Sequence changes in a nanobody modelled against 6-carboxytetrahydropterin synthase

The target is 6-carboxytetrahydropterin synthase from Sarcina.

Target sequence: MNYQYKFKFYVSARHYSNIAGTPTILHPHTWELTLLLTTSNNQLIQFSYLESKISQYLKNFEQKSLNTLEVFINKNCTTEDIAYTFFEDLSNVVLKDDIVLDCLELSENPTRTFIVKR

Starting nanobody, numbered sequentially along the chain: QVQLQESGGGLVQAGGSLRLSCAASGSSFTFMIMGWYRQAPGKQRELVAHSENTGYTDYADSVKGRFTISRDNAKNTVYLQMNSLKPEDTAVYYCNAVGANDSGLNVSYWGQGTQVTVSS

Here is the predicted structure of the unmutated complex.
């Protein structure tokens, strides 16, 4: 029997991106993040501990214009770029506790979700 | 390519005021996020304020209520009004612009900086 943990987080921020050769106007979103995590040897973990670590990382983006952040310089800052960046960074954050990030879903709205899987 | 030229720095007594200006040339100023950063000797460069093309402004906690960022799109210029200056505000102040280049990549441009020195 294998365990996975599913967590949901929200980040409110602003961004613009270049779509089909035209930059969008800087605009706000509240993105929903859904994370699927697997622990080593099916260890049980305290939810509040894991939630705290992930929230600490996400605070760097809350209420920011994402395009001004160094991690998004020389990128298009699309929802896809944002999701990939979150997946890579959060994978490293949780790996320190022998936890694997299996899947990250990032949604701009309830009808459209971008998914990054291992 | 965007070029940024700061002006208005100098020496001022604590409690005084200065107004910094940053004139932008080149690409589309109107769509860029304009900002001011500062760097004191031996410290990392830190955000002071942003002015978004939408009118939204954002400030570092250390300057809230004392500094005001504004922009004049007709003159392609961003300003930083600095009031109630403290010796801790002493730094080189840099103008920054963020926008999309012709390849659609998000890029950052920097001015050369202007020195602000606040004497006690």
């Amino acid at each position: 029997m294998n365990y996975q943990y599913k967590f949901k987080f929200y980040v409110s921020a602003r961004h613009y991106s270049n779509i089909a050769g035209t930059p969008t106007i800087l605009h706000p979103h509240t993105w929903e993040l859904t994370l699927l995590l697997t622990t080593s040897n099916n260890q049980l973990i305290q939810f509040s501990y894991l939630e705290s670590k992930i929230s600490q990382y996400l605070k760097n983006f809350e209420q920011k214009s994402l395009n001004t952040l160094e991690v998004f310089i020389n990128k298009n800052c699309t929802t896809e770029d944002i999701a990939y960046t979150f997946f890579e960074d959060l994978s490293n954050v949780v790996l320190k506790d022998d936890i694997v990030l299996d899947c990250l879903e990032l949604s701009e709205n309830p009808t459209r979700t971008f998914i990054v899987k291992r | 390519q965007v070029q940024l030229q700061e002006s208005g720095g100098g020496l001022v007594q604590a409690g005084g005021s200065l107004r910094l200006s940053c004139a932008a040339s080149g690409s589309s100023f109107t769509f860029m996020i304009m900002g001011w950063y500062r760097q004191a000797p031996g410290k990392q460069r830190e955000l002071v304020a942003h002015s978004e093309n939408t009118g939204y402004t954002d400030y570092a906690d250390s300057v809230k209520g004392r500094f005001t960022i504004s922009r004049d799109n007709a003159k392609n210029t961003v300003y930083l009004q600095m009031n109630s200056l403290k010796p801790e505000d002493t730094a080189v102040y840099y103008c920054n612009a963020v926008g999309a280049n012709d390849s659609g990549l998000n890029v950052s441009y920097w001015g050369q900086g202007t020195q602000v020195t606040v004497s006690s």

All structures and effects of sequence changes described here are computed predictions, not measurements.

(1) The swap N106→P in CDR3 is predicted to weaken binding greatly, and the starting design remains the reference. N106 lies against target N67, hydrogen-bonds to target Y16 and the backbone of N67 and F72, and pairs its own backbone with that of target N74 and K75. Proline has neither a side-chain amide nor a backbone NH, which probably explains why the mutant cannot be reliably placed on the target.

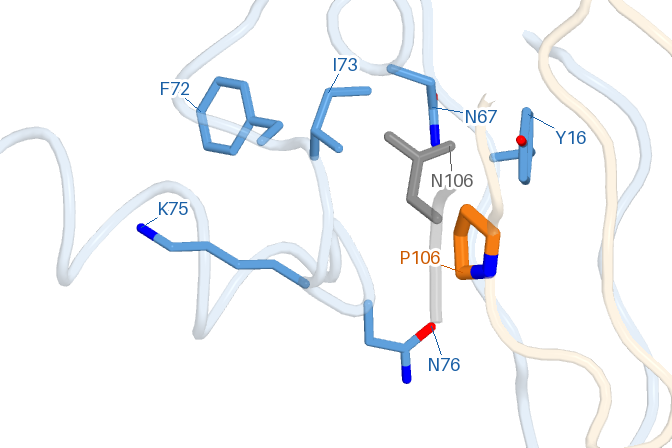
N106→P laid onto the reference pose near target Y16, N67, F72 and K75, with the old side chain gray, the new one orange and target residues blue. Dashes in these pictures mark polar contacts in a single prediction; a bond that most other predictions lack is treated as absent in the text.

(2) With N53→I in CDR2 and G104→T in CDR3, predicted binding is essentially unchanged, and neither swap is kept. Position 53 gives up a marginal contact with target L26, while T104 grazes target N18 and N76 much as glycine did. The pose shifts, separating binder G99 from target Y16 and binder A100 from target P23, at little apparent cost.

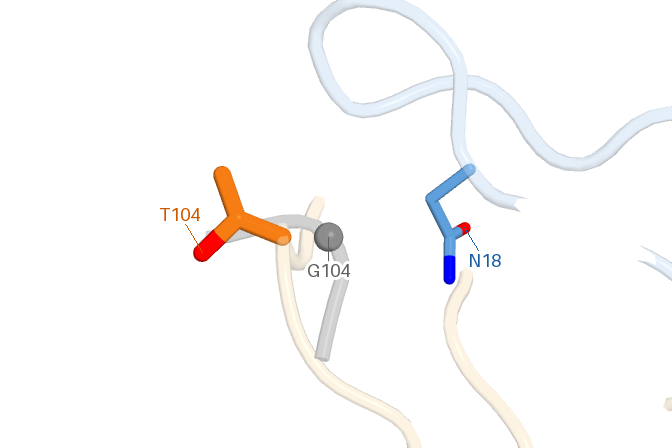
G104→T beside target N18.

(3) When G104→P is made alone, the modelled interface deteriorates sharply and the reference stands. Glycine only brushes target N18, K75 and N76, yet the mutant has no dependable pose. Since threonine was tolerated, the likely problem is proline's constrained backbone, which could distort the loop leading to binder N106.

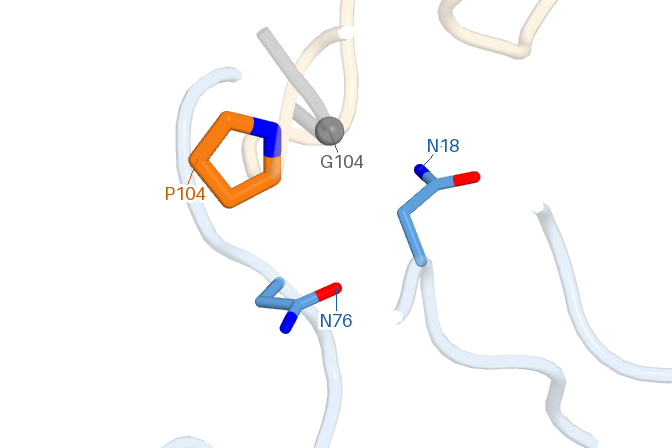
G104→P with target N18 and N76.

(4) Pairing N53→S with S108→H in CDR3 leaves predicted binding about the same, so the reference is retained. H108 keeps serine's contact with target I73 and also reaches target T68, hydrogen-bonding to its backbone. Meanwhile, position 53 loses its faint touch on target L26, and binder A100 leaves target P23. The larger ring is accommodated, but the pair brings no net benefit.

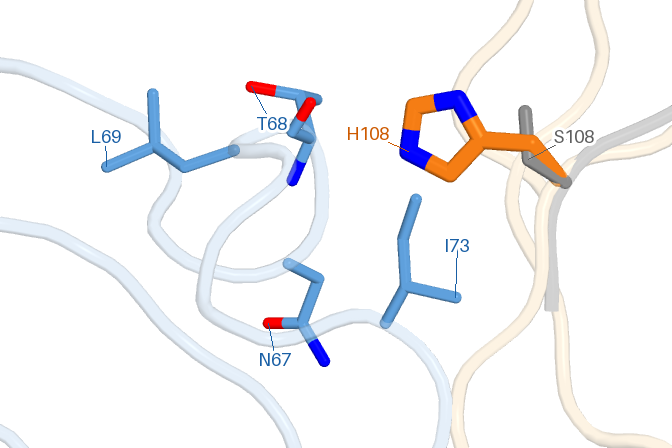
S108→H among target N67, T68, L69 and I73.

(5) The CDR3 swaps D102→S and S103→E make no appreciable difference to predicted binding and are not carried forward. Neither residue at 102 engages the target consistently, and both residues at 103 merely skim target N18. Moving the negative charge along this stretch probably matters little because it has no close partner in either place.

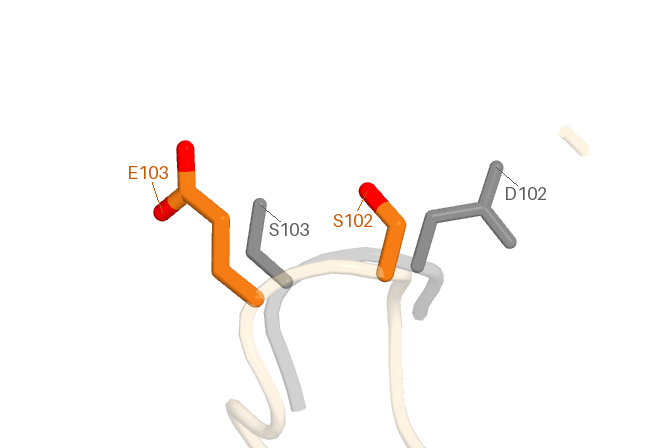
D102→S and S103→E, with no target residue near enough to be drawn.

(6) The mutant carrying G104→L and N106→T is predicted to bind far more weakly and is discarded. No reliable pose emerges. Threonine is polar, but shorter than asparagine and branched near the backbone, so it may be unable to reproduce the bonds to target Y16, N67 and F72. Leucine at 104 could also contribute.

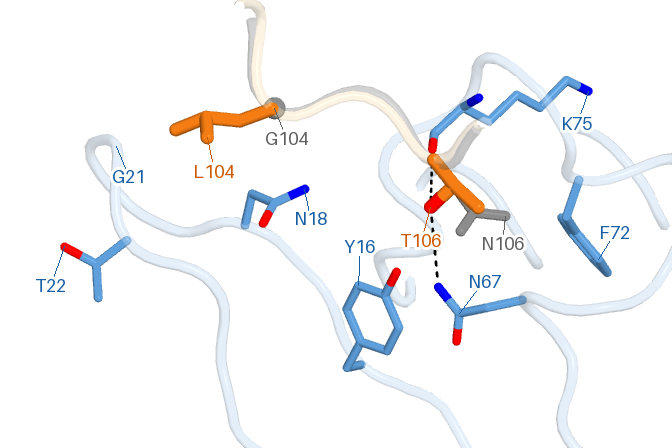
G104→L and N106→T near target Y16, N18, N67, F72 and K75.

(7) Together, G99→S and V107→L in CDR3 reduce predicted binding, and the reference stays. The backbone hydrogen bond from position 99 to target Y16 fades to a slight touch, and binder A100 loses target P23. L107 remains as peripheral to target I73 and N74 as valine was. Similar losses were tolerated in mutant 2, so the contacts do not fully explain the decline.

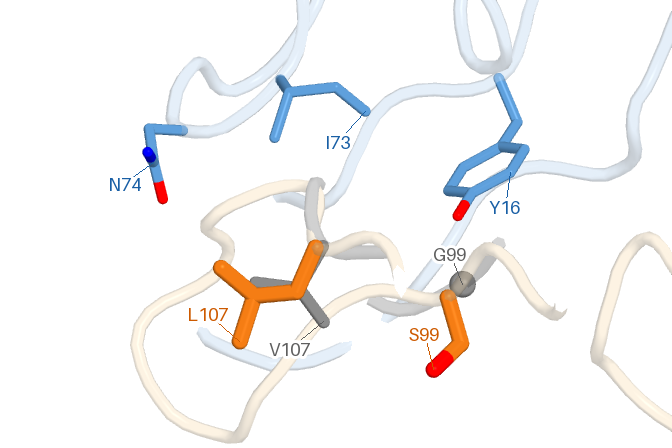
G99→S and V107→L with target Y16, I73 and N74.

(8) Combining H50→Y in CDR2 with S108→H is predicted to strengthen binding, and this mutant becomes the reference. H50 rested only against target T68, whereas the longer tyrosine also covers target S65 and hydrogen-bonds to its side chain and backbone. H108 contacts target T68 and I73. Binder Y56 gains a hydrogen bond to the backbone of target Q63, and binder D58 forms a salt bridge with target K64, although binder A100 leaves target P23. The neutral result of mutant 4 points toward tyrosine as the main contributor, but neither swap is tested alone.

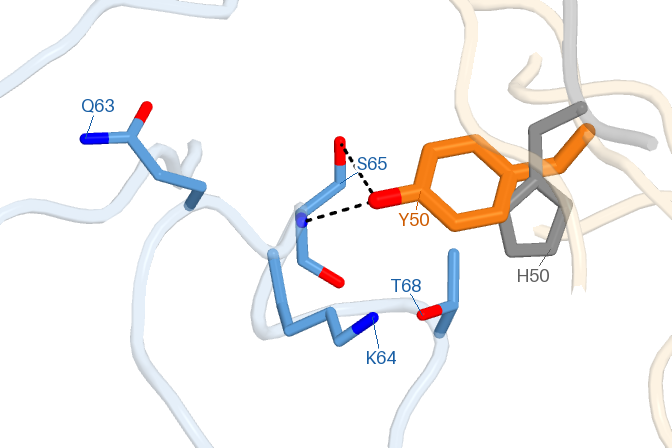
H50→Y with target Q63, K64, S65 and T68.

(9) With D58→F in CDR2, the modelled interface improves, and the swap is carried forward. The salt bridge to target K64 gives way to an aromatic ring lying against the same lysine. Binder M32 in CDR1 also settles against target Y16, P23 and L26. Lysine has a long hydrocarbon stem, and covering it, together with the new methionine contacts, plausibly outweighs a charge pair that must compete with water.

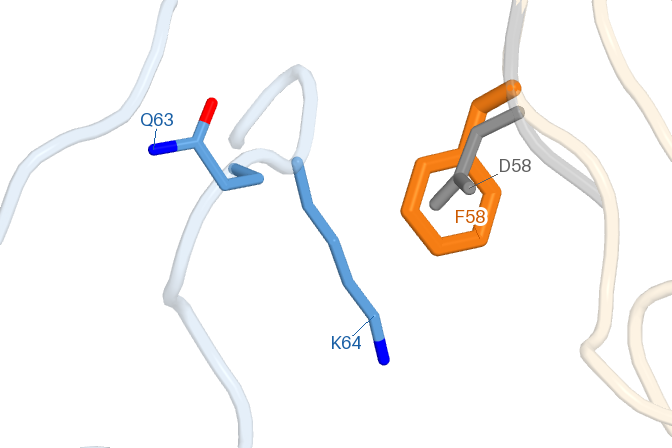
D58→F beside target Q63 and K64.

(10) Predicted binding is greatly reduced by Y50→L with G99→I, and the pair is dropped. Leucine retains the contact with target T68 but has no hydroxyl and loses target S65 altogether. I99 only grazes target Y16, as glycine does in this reference. Binder M32 loses its contacts, while binder I33, T54 and V98 gain contacts with target Y16, I25 and T68, respectively. Losing the tyrosine's hydrogen bonds is a plausible cause, though the bulk of I99 may share responsibility.

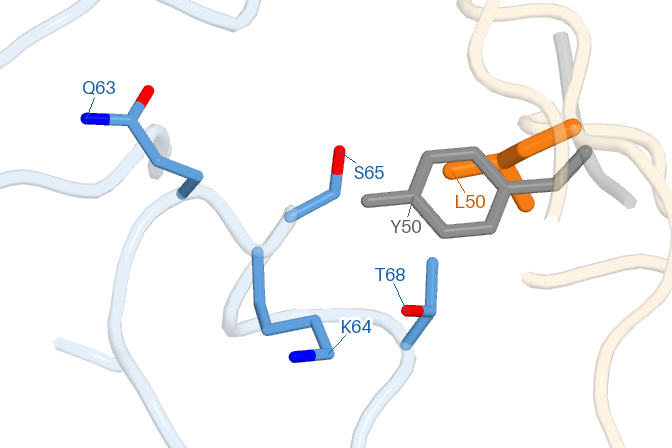
Y50→L with target Q63, K64, S65 and T68.

(11) The mutant with F29→S in CDR1 and A100→S in CDR3 is predicted to bind more tightly and takes over as the reference. Position 29 makes no lasting target contact before or after, and position 100 stays at the fringe of target Y16 and N18. Binder G99 regains its backbone hydrogen bond to target Y16 and binder L105 reaches target N76, while binder N106 loses its bond to Y16. The benefit may come from a small adjustment of the loops and cannot be assigned to either serine.

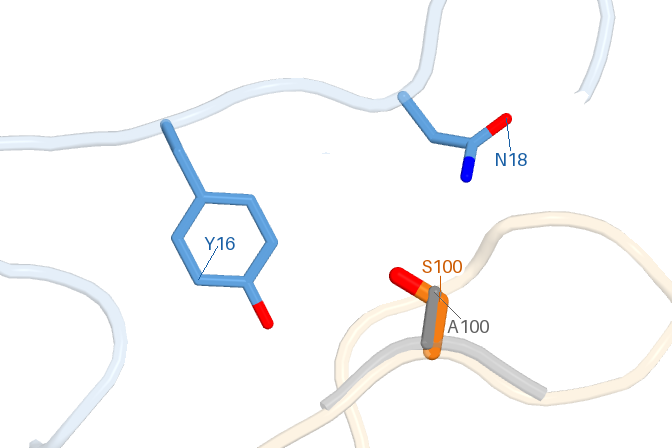
A100→S near target Y16 and N18.

(12) Introducing Y56→W in CDR2 and V98→S in CDR3 weakens predicted binding, so neither is adopted. Tryptophan still lies against target R14 but lacks tyrosine's hydrogen bond to the backbone of target Q63. Valine's close contact with target N67 is reduced to light touches between serine and target Y16, N67 and T68. Binder N106 recovers its bond to target Y16, and binder L105 loses target N76. Looser packing at 98 is one possible cause, although the swaps are not separated.

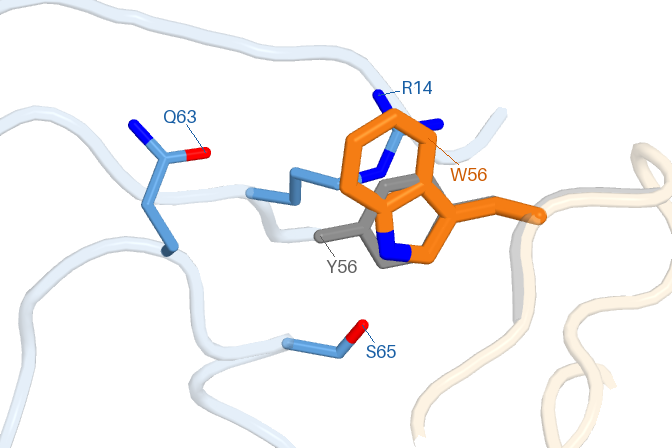
Y56→W with target R14, Q63 and S65.

(13) After Y56→E and G99→N, predicted binding is about unchanged, and the reference is kept. Glutamate contacts target R14 without forming a salt bridge, and the bond to target Q63 disappears. N99 preserves the backbone hydrogen bond to target Y16, so that bond does not require glycine. Binder Y37 gains a hydrogen bond to the backbone of target T68 and binder T54 meets target I25, while binder L105 leaves target N76. The Q63 bond thus appears dispensable, at least with these compensations.

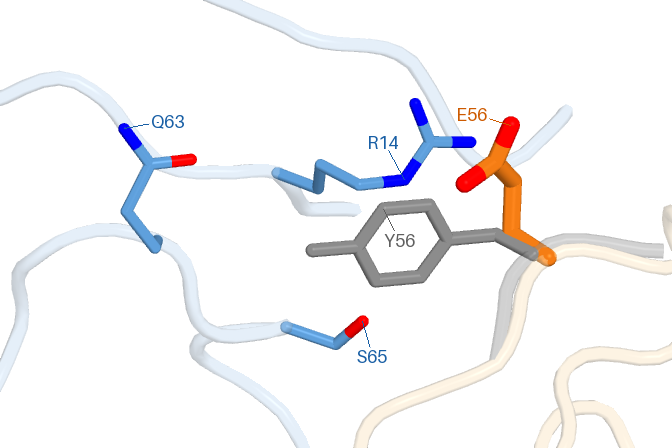
Y56→E with target R14, Q63 and S65.

(14) The modelled interface deteriorates severely with Y50→G and E52→W in CDR2, and both are set aside. In the reference, Y50 and E52 both hydrogen-bond to target S65, and E52 also forms a salt bridge with target R14 and lies against target L26. Glycine removes the tyrosine's side chain, while tryptophan puts a large neutral ring in place of the carboxylate. Either could account for the absence of a credible pose.

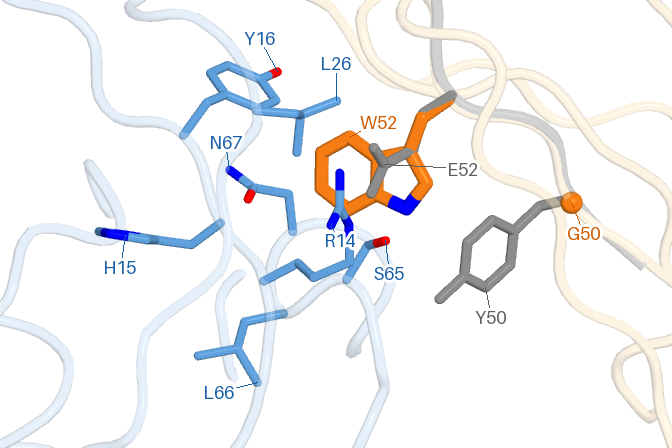
Y50→G and E52→W laid onto the reference pose near target R14, Y16, L26, S65 and N67.

(15) On its own, N106→L is predicted to weaken binding drastically and is not retained. The mutant cannot be positioned with any certainty. Leucine resembles asparagine in size and keeps the backbone NH, but its side chain cannot hydrogen-bond to the backbone of target N67 and F72. Taken with the proline and threonine mutants, this suggests that the site needs the amide itself.

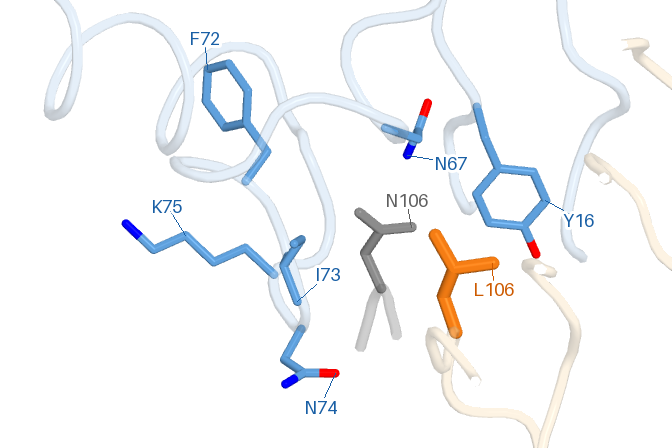
N106→L among target Y16, N67, F72, N74 and K75.

(16) With I33→L in CDR1 and S100→P, the nanobody is predicted to bind more weakly, and the reference holds. L33 touches target L26 and T68 as isoleucine did, and P100 makes closer contact than serine, meeting target Y16 and P23. Binder Y37 and N106 gain hydrogen bonds to the backbone of target T68 and to target Y16, respectively. However, binder G99 loses its bond to Y16, and binder L105 leaves target N76. Proline may strain the loop, or leucine may fit less well, but the contacts alone do not settle the cause.

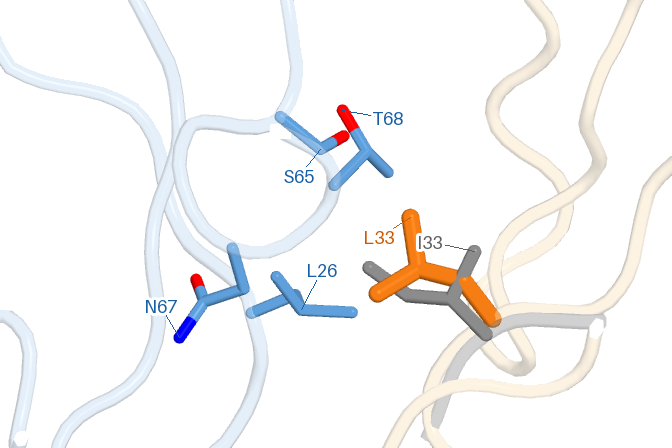
I33→L with target L26, S65, N67 and T68.

(17) The swap E52→D reduces predicted binding and is not kept. Aspartate maintains the salt bridge to target R14 and the contact with target L26, but loses the hydrogen bond to target S65 and the close packing against R14. Binder T54 gains a hydrogen bond to R14, while binder M32 withdraws from target P23 and L26. Charge alone seems insufficient, with glutamate's extra methylene probably needed to span R14 and S65.

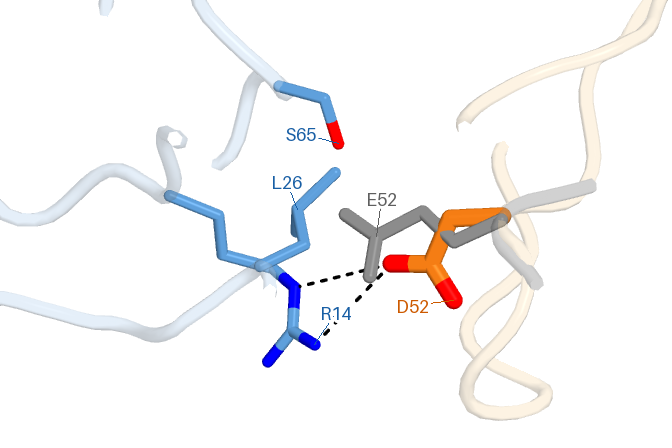
E52→D with target R14, L26 and S65.

The best design overall is mutant 11, which carries F29→S, H50→Y, D58→F, A100→S and S108→H. It is predicted to bind far more tightly than the starting nanobody, and its interface is modelled with confidence.

Final sequence: QVQLQESGGGLVQAGGSLRLSCAASGSSSTFMIMGWYRQAPGKQRELVAYSENTGYTFYADSVKGRFTISRDNAKNTVYLQMNSLKPEDTAVYYCNAVGSNDSGLNVHYWGQGTQVTVSS

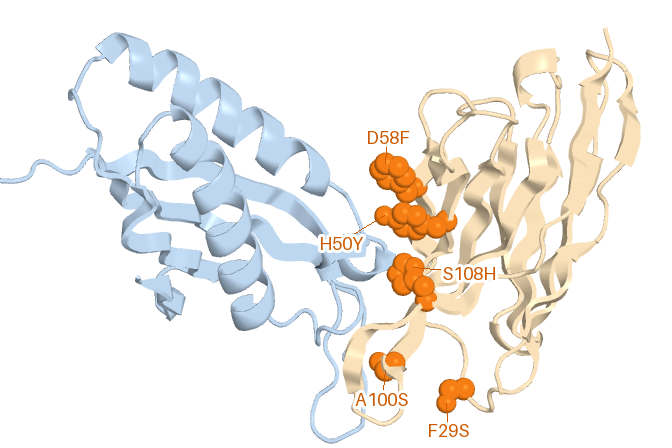
The final complex, with the target pale blue, the binder pale orange and side chains that differ from the start shown as orange spheres.

For this target, the predictions favor precisely placed polar groups surrounded by close packing. Binder position 106 calls for asparagine, whose amide meets the backbone of target N67 and F72 while its own backbone pairs with target N74 and K75. Position 52 is best served by glutamate, bridging target R14 and S65, and position 50 by tyrosine, hydrogen-bonding to S65 and covering target T68. At 58, an aromatic ring against target K64 is preferred to a salt bridge.

Supporting contacts come from binder M32 and I33 around target L26, V98 against target N67, L105 against target N74 to N76, and H108 against target T68 and I73, although their individual contributions are not isolated. Binder positions 53, 102 and 103 appear permissive, and 56 and 99 accept some changes. The predictions argue against replacing N106, shortening E52, removing the tyrosine at 50 or placing proline at 104, and they advise caution with proline at 100.